# Fitting a helical minibinder to LuxO

The surface of LuxO covered by this binder was largely nonpolar: two helices, a strand between them, and neighbouring loops with exposed backbone. LuxO is a bacterial regulatory protein involved in quorum sensing.

Target sequence: MIESAASSKATVFITGESGTGKEVCAEAVHAASPRNDKPFVALNCAAIPKELIESELFGHVKGAFTGASTERQGAVELAHQGTLFLDELCEMDLDLQSKLLRFIQTGTYQKVGASKTNTVDVRFVCATNRNPWQEVQEGRFREDLYYRLHVIPVSLPPLRERGDDVLEIAHALLA

Starting 71-residue minibinder: QPGRFSPRMRRLARRAFRELRRRLRGASEERQRQAAAAVAALVELAENAGIGEEQFEKMLEVVYRRFVRRQ

The two are predicted to dock like this:
Amino acid sequence: MIESAASSKATVFITGESGTGKEVCAEAVHAASPRNDKPFVALNCAAIPKELIESELFGHVKGAFTGASTERQGAVELAHQGTLFLDELCEMDLDLQSKLLRFIQTGTYQKVGASKTNTVDVRFVCATNRNPWQEVQEGRFREDLYYRLHVIPVSLPPLRERGDDVLEIAHALLA
Amino acid sequence: QPGRFSPRMRRLARRAFRELRRRLRGASEERQRQAAAAVAALVELAENAGIGEEQFEKMLEVVYRRFVRRQ
């Protein structure tokens, strides 16, 4: 049987405007995968203060920064053996993008404030409402990370205020 | 690439659009558009990624759970 996007570990990279179904698409990929009975963990980088995204992703040890009064598990640990959905990943700064690239390549990471190396097995789904290649050209997104993530691209059509007919949207996409 | 988005999968997608339109007729325009966008996204995924028919049906069930079924 030919391996499909849902049954492989290949990263699905979703682009589309807000409200086009990126999260539902990511959940559907997970549900159709061999990992469907494992965690689906979503991290929306636009909903998190930029200085806290690394801690939300990789976790932190007690005292890692001002306000780190307790240790915290990261999204990657919570998604072990499952699927990690990185929504609006272009909100990550370049330093965090470098750490993400290493994690994608090796399956290993360090909590903020620690030198201990941790290993997890995570399948990725990524999404952005930006043009990721334009972000690369303008120096806000690493080119090496782009190629590592842009494996199975899915472009979701924008929502339009015309017709209001579900069939019109379906017809345009199926044609 | 033969059979990645088969005639059967196309029929499943059309059936899903029709069912969603029927079940969401009284819902807000935004909810109807979001459901349509979700099915359209799954079609796009299937065309680009070689999704099998069984997998595609599972993906459509996620859409039904999110937009039609109440639990």
């Amino acid at each position: 049987m030919i391996e499909s996007a849902a049954s492989s570990k290949a990263t699905v990279f979703i682009t589309g405007e807000s409200g086009t179904g990126k999260e539902v698409c990511a959940e559907a990929v997970h549900a159709a995968s061999p990992r469907n009975d494992k965690p689906f963990v979503a991290l929306n980088c636009a909903a998190i203060p930029k200085e806290l995204i690394e801690s939300e992703l990789f976790g932190h040890v007690k005292g890692a920064f001002t306000g780190a009064s307790t240790e915290r598990q990261g999204a990657v640990e919570l998604a072990h053996q499952g699927t990690l959905f990185l929504d609006e990943l272009c909100e990550m700064d370049l330093d965090l993008q470098s750490k993400l690239l290493r994690f994608i390549q090796t399956g290993t990471y360090q909590k903020v404030g620690a030198s201990k190396t941790n290993t997890v097995d995570v399948r990725f789904v990524c999404a952005t409402n930006r043009n990721p290649w334009q972000e690369v050209q303008e120096g806000r997104f690493r080119e090496d990370l782009y190629y590592r993530l842009h494996v199975i691209p899915v472009s979701l059509p924008p929502l339009r205020e015309r017709g209001d007919d579900v069939l019109e949207i379906a017809h345009a996409l199926l044609a | 690439q033969p059979g990645r988005f088969s005639p059967r999968m196309r029929r499943l997608a059309r059936r899903a659009f029709r069912e969603l339109r029927r079940r969401l007729r009284g819902a807000s325009e935004e909810r109807q558009r979001q459901a349509a966008a979700a099915v359209a996204a799954l079609v796009e995924l299937a065309e680009n990624a070689g999704i099998g028919e069984e997998q595609f049906e599972k993906m459509l069930e996620v859409v039904y759970r999110r937009f039609v079924r109440r639990q």

The binder's first helix lay against target Leu167, Ala170 and Leu174. Its second crossed target Leu156, and its third followed the target helix from Val24 to Ala32. All structures and binding outcomes here came from computation, not measurement.

## The rim and the target helices

Trial 1, p.Arg4Ile/p.Glu47Arg/p.Gly52Thr/p.Lys58Met, was predicted to be helpful and became the best design so far. These positions were peripheral, and binder Met58 only grazed target Ala31 and Ala32, whereas lysine had rested against Ala32. Elsewhere, binder Ala13 and Phe17 gained contact with target Leu174, but no single substitution could be credited.

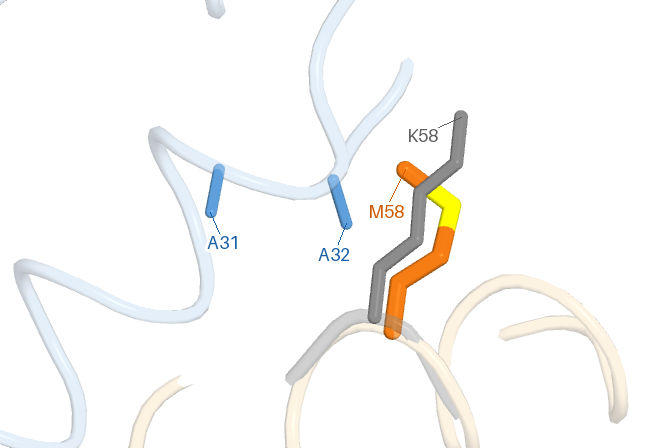
Binder p.Lys58Met beside target Ala31 and Ala32, with the old side chain gray, the new one orange and target residues blue. Dashes in these pictures mark polar contacts in a single prediction; the description keeps to bonds found in a majority of the models.

In trial 2, p.Ala36Ile/p.Val62Lys was predicted to be very harmful and was dropped. Binder Ile36 added target Leu159 and Ile169 to its Val166 contact, while Lys62 left target Glu27 and Ala28 for Ala31. A long, charged side chain may have suited valine's compact site poorly, though either substitution could have been responsible.

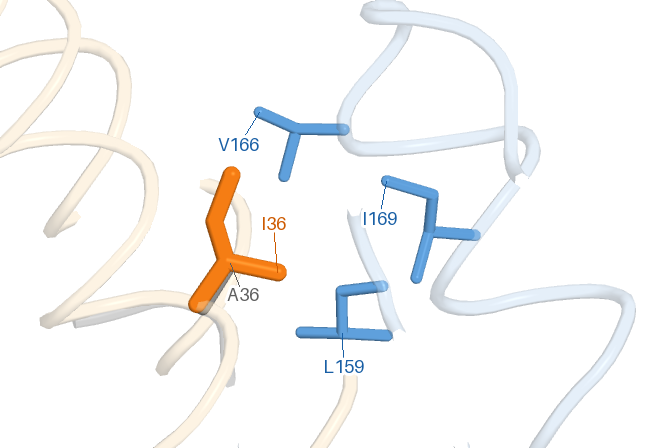
Binder p.Ala36Ile with target Leu159, Val166 and Ile169.

## The strand and the adjoining helix

Trial 3 introduced p.Glu44Asp/p.Arg66His, which was predicted to be harmful and was not kept. Binder Glu44 had leaned on target Leu156 and Pro157, but the shorter aspartate only brushed Val154 and Ser155. Binder His66 retained target Val24 and lost the salt bridge to Glu27. Reduced reach at either position was a plausible cause.

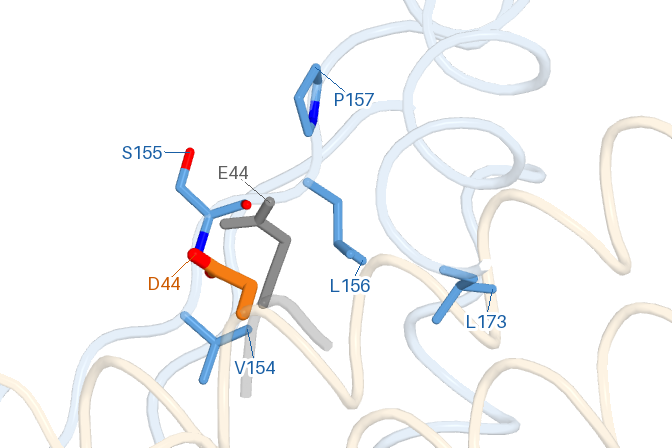
Binder p.Glu44Asp near target Val154, Ser155, Leu156 and Pro157.

The pair in trial 4, p.Met59Ile/p.Val62Asn, was predicted to be severely harmful and was discarded. Binder Met59 and Val62 had together covered target Glu27, Ala28, Val29 and Ala32, and the variant could not be placed reliably. Branching at 59 or polarity at 62 may have spoiled that close fit.

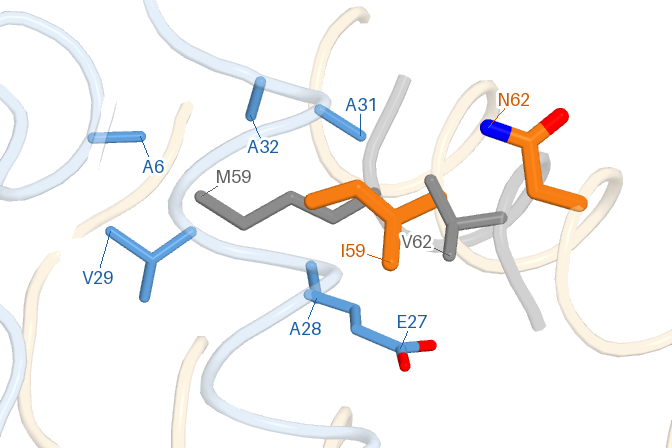
Binder p.Met59Ile/p.Val62Asn with target Glu27, Ala28, Val29 and Ala32.

Trial 5, p.Leu45Val, was predicted to be very harmful, so leucine stayed. It had reached target Cys25 and Val29, whereas the shorter valine met Val154. Binder Phe5 and Phe17 also lost target Leu174, suggesting that a small change here altered how the whole binder sat.

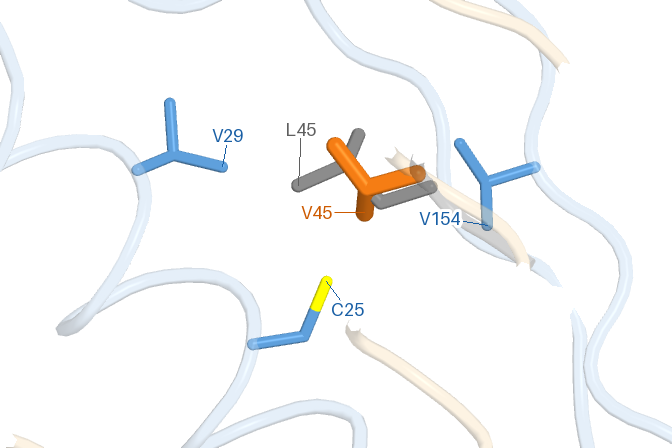
Binder p.Leu45Val among target Cys25, Val29 and Val154.

Trial 6 combined p.Ala36Ile/p.Glu44Asp/p.Val63Ile/p.Arg66Phe, a set predicted to be strongly harmful and left behind. Phenylalanine could not reproduce binder Arg66's salt bridge to target Glu27. With the variant's placement uncertain, however, the contacts could not single out a cause.

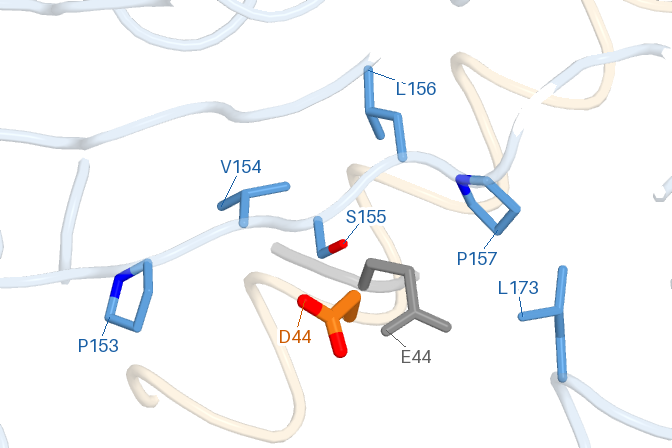
Binder p.Glu44Asp alongside target Pro153 through Pro157.

In trial 7, p.Ala13Thr/p.Ala40Ile/p.Leu45Trp/p.Met58Leu was predicted to be very harmful and was rejected. No dependable arrangement of the complex emerged. Tryptophan may have been too bulky for binder Leu45's place against target Cys25 and Val29, although replacing binder Ala13 beside target Leu174 could also have mattered.

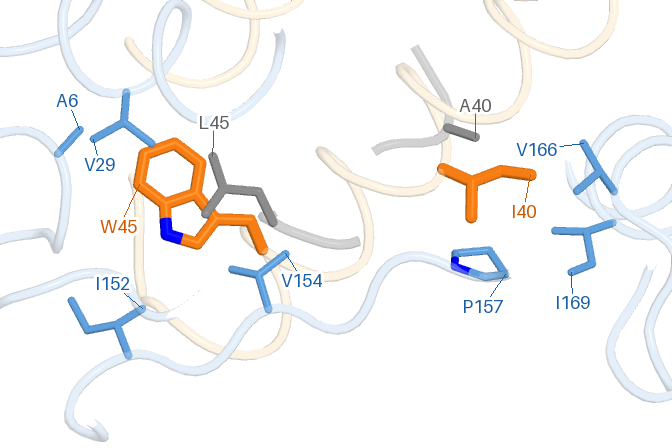
Binder p.Ala40Ile/p.Leu45Trp with target Val29, Val154, Pro157 and Ile169.

## Along the binder's middle helix

Trial 8, p.Ala38Val, was predicted to be helpful and was carried forward. Binder Ala38 had touched target Val24, and valine extended this to Gly21 and Cys25. Its extra methyl groups probably filled spare room at the start of the target helix. Nearby, binder Gln34 gained a hydrogen bond to the backbone of target Gly19.

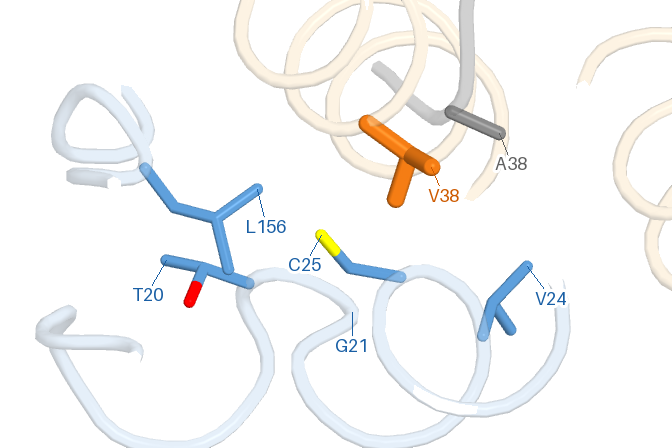
Binder p.Ala38Val beside target Gly21, Val24 and Cys25.

For trial 9, p.Arg33Lys was predicted to be harmless but brought no gain, so arginine remained. Both side chains lay along target Leu159, Glu161 and Arg162 and hydrogen-bonded to that loop's backbone. Either long, positive donor seemed adequate.

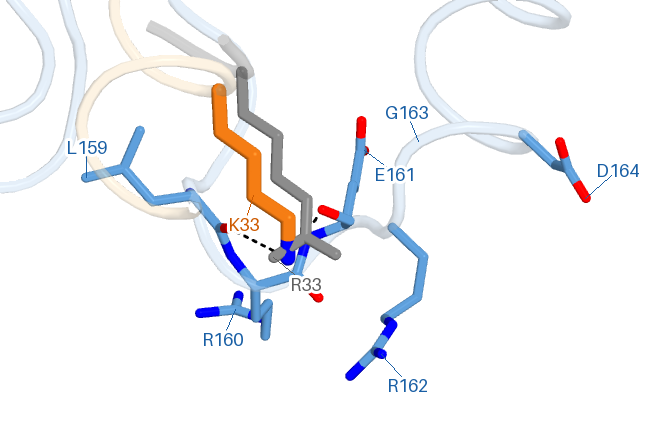
Binder p.Arg33Lys with target Leu159 through Asp164.

Trial 10 applied p.Leu45Val to the design now carrying Val38, where it was predicted to be harmful and was dropped. This time leucine and valine both touched target Val154, so the local contacts explained little. Hydrogen bonds disappeared elsewhere, from binder Arg10 to target Leu174 and from binder Glu44 to target Ser155.

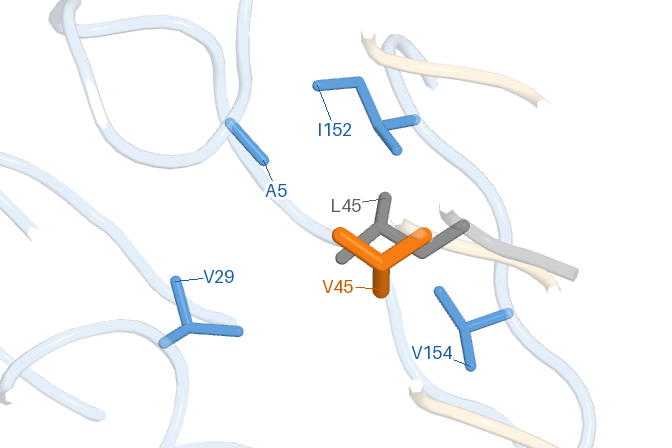
Binder p.Leu45Val near target Val29, Ile152 and Val154.

## Around target Val24 and Ala28

Trial 11, p.Met59Trp/p.Phe67Leu, was predicted to be strongly harmful and was not retained. Binder Trp59 hydrogen-bonded to the backbone of target Ala28 but gave up methionine's contacts with Val29 and Ala32. Binder Leu67 still met target Val24. A rigid ring may have followed this surface less well than flexible methionine, though its effect was not isolated.

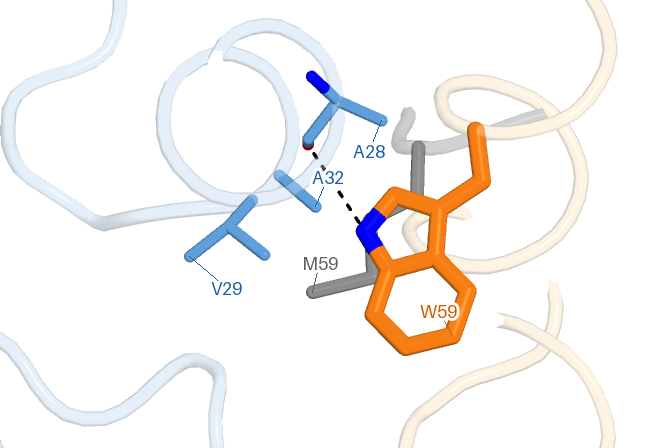
Binder p.Met59Trp with target Ala28, Val29 and Ala32.

The substitutions of trial 12, p.Ala37Val/p.Val38Trp/p.Leu42Asp/p.Gln55Phe, were predicted to be severely harmful and were discarded. The binder's position became uncertain. Tryptophan could have overfilled binder Val38's niche, while aspartate put a charge where binder Leu42 had covered the nonpolar target Ala28.

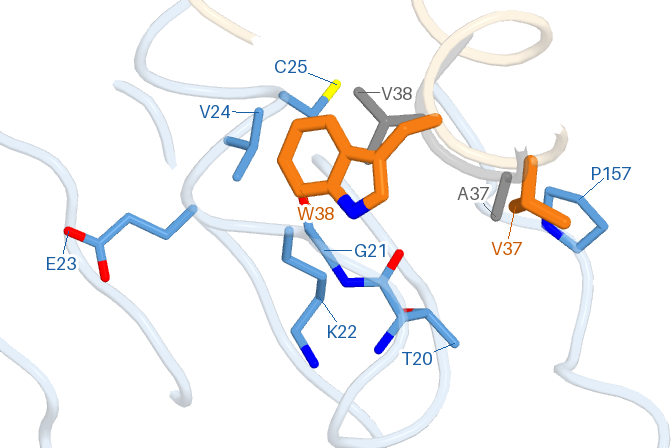
Binder p.Ala37Val/p.Val38Trp, overlaid on the earlier design's pose, with target Gly21, Val24, Cys25 and Pro157.

In trial 13, p.Val43Phe/p.Arg66Lys was predicted to be harmful and was set aside. Binder Lys66 preserved both the contact with target Val24 and the salt bridge to Glu27. Binder Phe43 kept target Leu173 but lost Leu174, as did binder Phe5. That pointed tentatively to the larger side chain at 43.

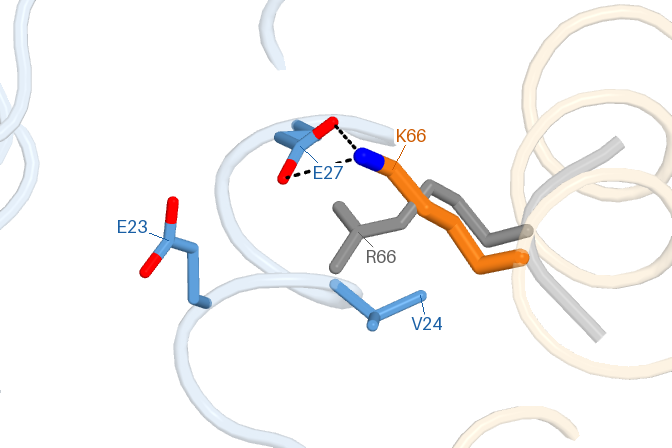
Binder p.Arg66Lys beside target Glu23, Val24 and Glu27.

## The flanking helix and loops

Trial 14, p.Arg14His/p.Arg21Glu, was predicted to be harmless, leaving the best design so far unchanged. Binder His14 settled against target Leu174, and Glu21 kept arginine's contacts with target Val166 and Leu167. Those contacts survived a charge reversal, suggesting that they relied on the side chain's carbon stem.

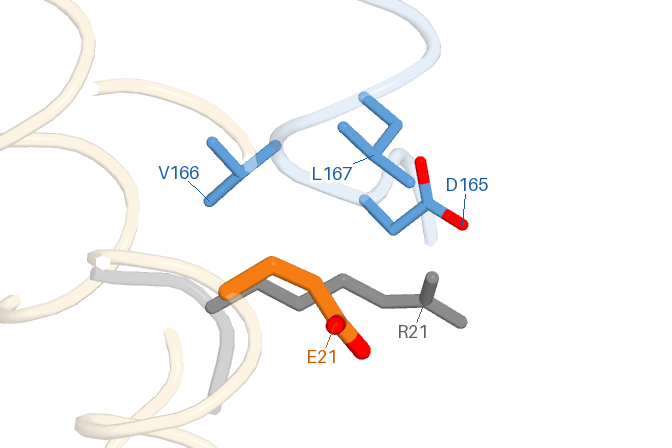
Binder p.Arg21Glu with target Asp165, Val166 and Leu167.

Trial 15 brought p.Glu30Arg/p.Gly50Pro, which was predicted to be helpful and became the best design so far. Binder Arg30 lay against target Leu159, which glutamate had only skimmed. Where binder Gly50 had lacked a lasting partner, proline touched target Ser4 and formed a backbone-to-backbone hydrogen bond with Ala5. Proline may have steadied the binder's loop, but the gain belonged to the pair.

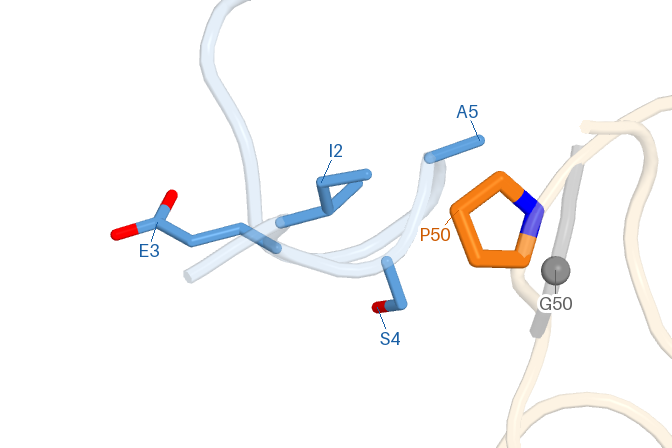
Binder p.Gly50Pro alongside target Ile2 through Ala5.

## The strand and its borders

In trial 16, p.Arg30Glu/p.Ala41Arg/p.Val63Ile/p.Phe67Met was predicted to be very harmful and was rejected. Binder Ala41 had sat against target Leu156. Arginine reached further, to target Ile14 and Val154, and hydrogen-bonded to Thr15 and Thr20. Burying its charge may have cost more than those bonds returned, although binder positions 30 and 33 also lost target Leu159.

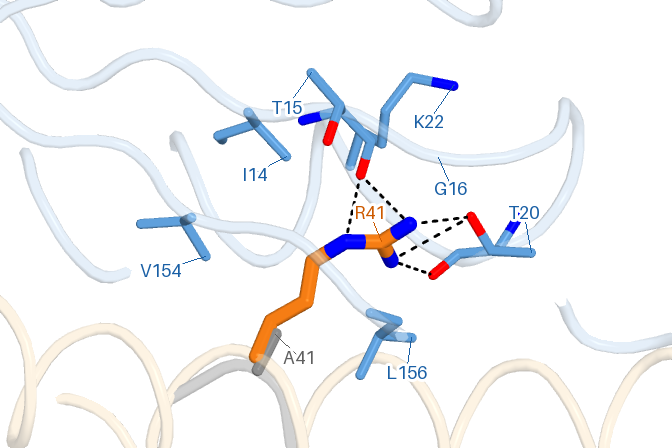
Binder p.Ala41Arg among target Ile14, Thr15, Thr20, Val154 and Leu156.

Trial 17, p.Ala40Leu, was predicted to be neutral, and alanine stayed. Leucine exchanged alanine's contact with target Leu173 for Ile169 and Ala170, apparently an even trade between nonpolar partners.

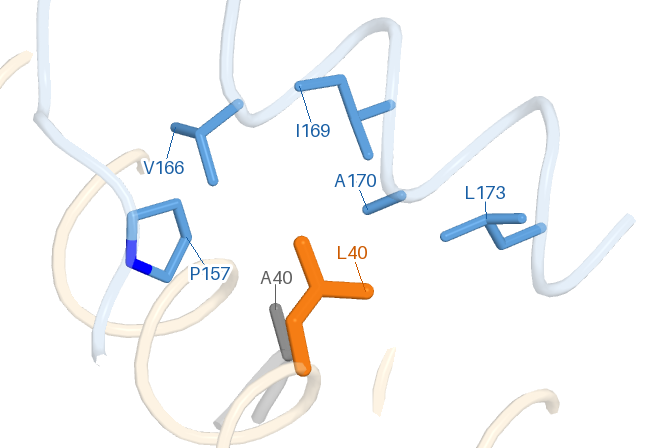
Binder p.Ala40Leu with target Ile169, Ala170 and Leu173.

In trial 18, p.Asn48Lys was predicted to be harmless but no better, and was not adopted. Asparagine had no consistent target contact, while lysine hydrogen-bonded to the backbone of target Pro153. Binder Arg33 meanwhile lost its bond to target Leu159, perhaps offsetting any benefit.

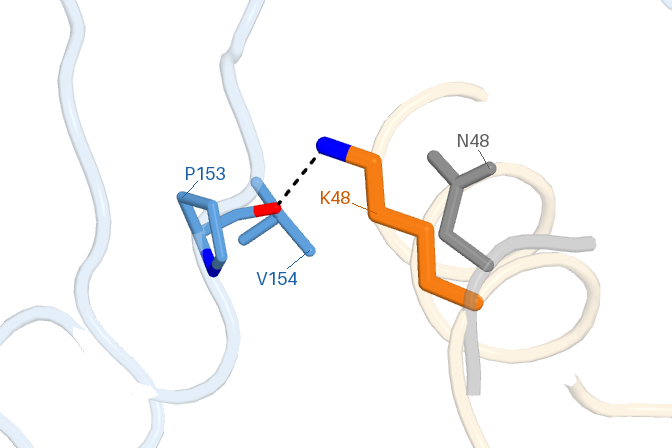
Binder p.Asn48Lys near target Pro153 and Val154.

## The whole interface

The overall best design came from trial 15 and carried p.Arg4Ile/p.Glu30Arg/p.Ala38Val/p.Glu47Arg/p.Gly50Pro/p.Gly52Thr/p.Lys58Met. It was predicted to be far better than the start, with a confidently modelled interface.

Final sequence: QPGIFSPRMRRLARRAFRELRRRLRGASERRQRQAAAVVAALVELARNAPITEEQFEMMLEVVYRRFVRRQ

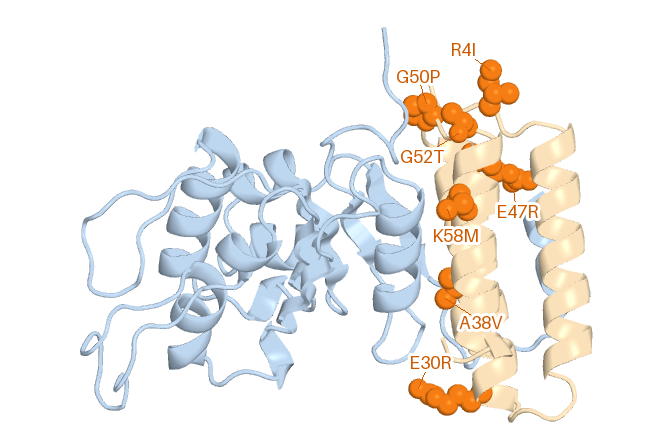
The final complex, with the target pale blue, the binder pale orange and side chains that differ from the start as orange spheres.

The predictions favored a nonpolar centre of closely sized side chains. Valine outperformed alanine at binder position 38, against target Gly21, Val24 and Cys25, and leucine outperformed valine at 45. With less direct evidence, they favored a small binder Ala41 against target Leu156, and binder Leu42, Met59 and Val62 around target Ala28. Binder Phe5, Ala13 and Val43 covered target Leu174.

At the edges, the favored design paired binder Arg66 with target Glu27, binder Arg30 with target Leu159, and binder Pro50 with target Ser4 and Ala5. Binder positions 14, 21, 33, 40 and 48 each tolerated an alternative. The predictions argued against shortening binder Leu45, and against combinations that put tryptophan at 38, 45 or 59, or a charge at 41, 42 or 62, even when new hydrogen bonds appeared.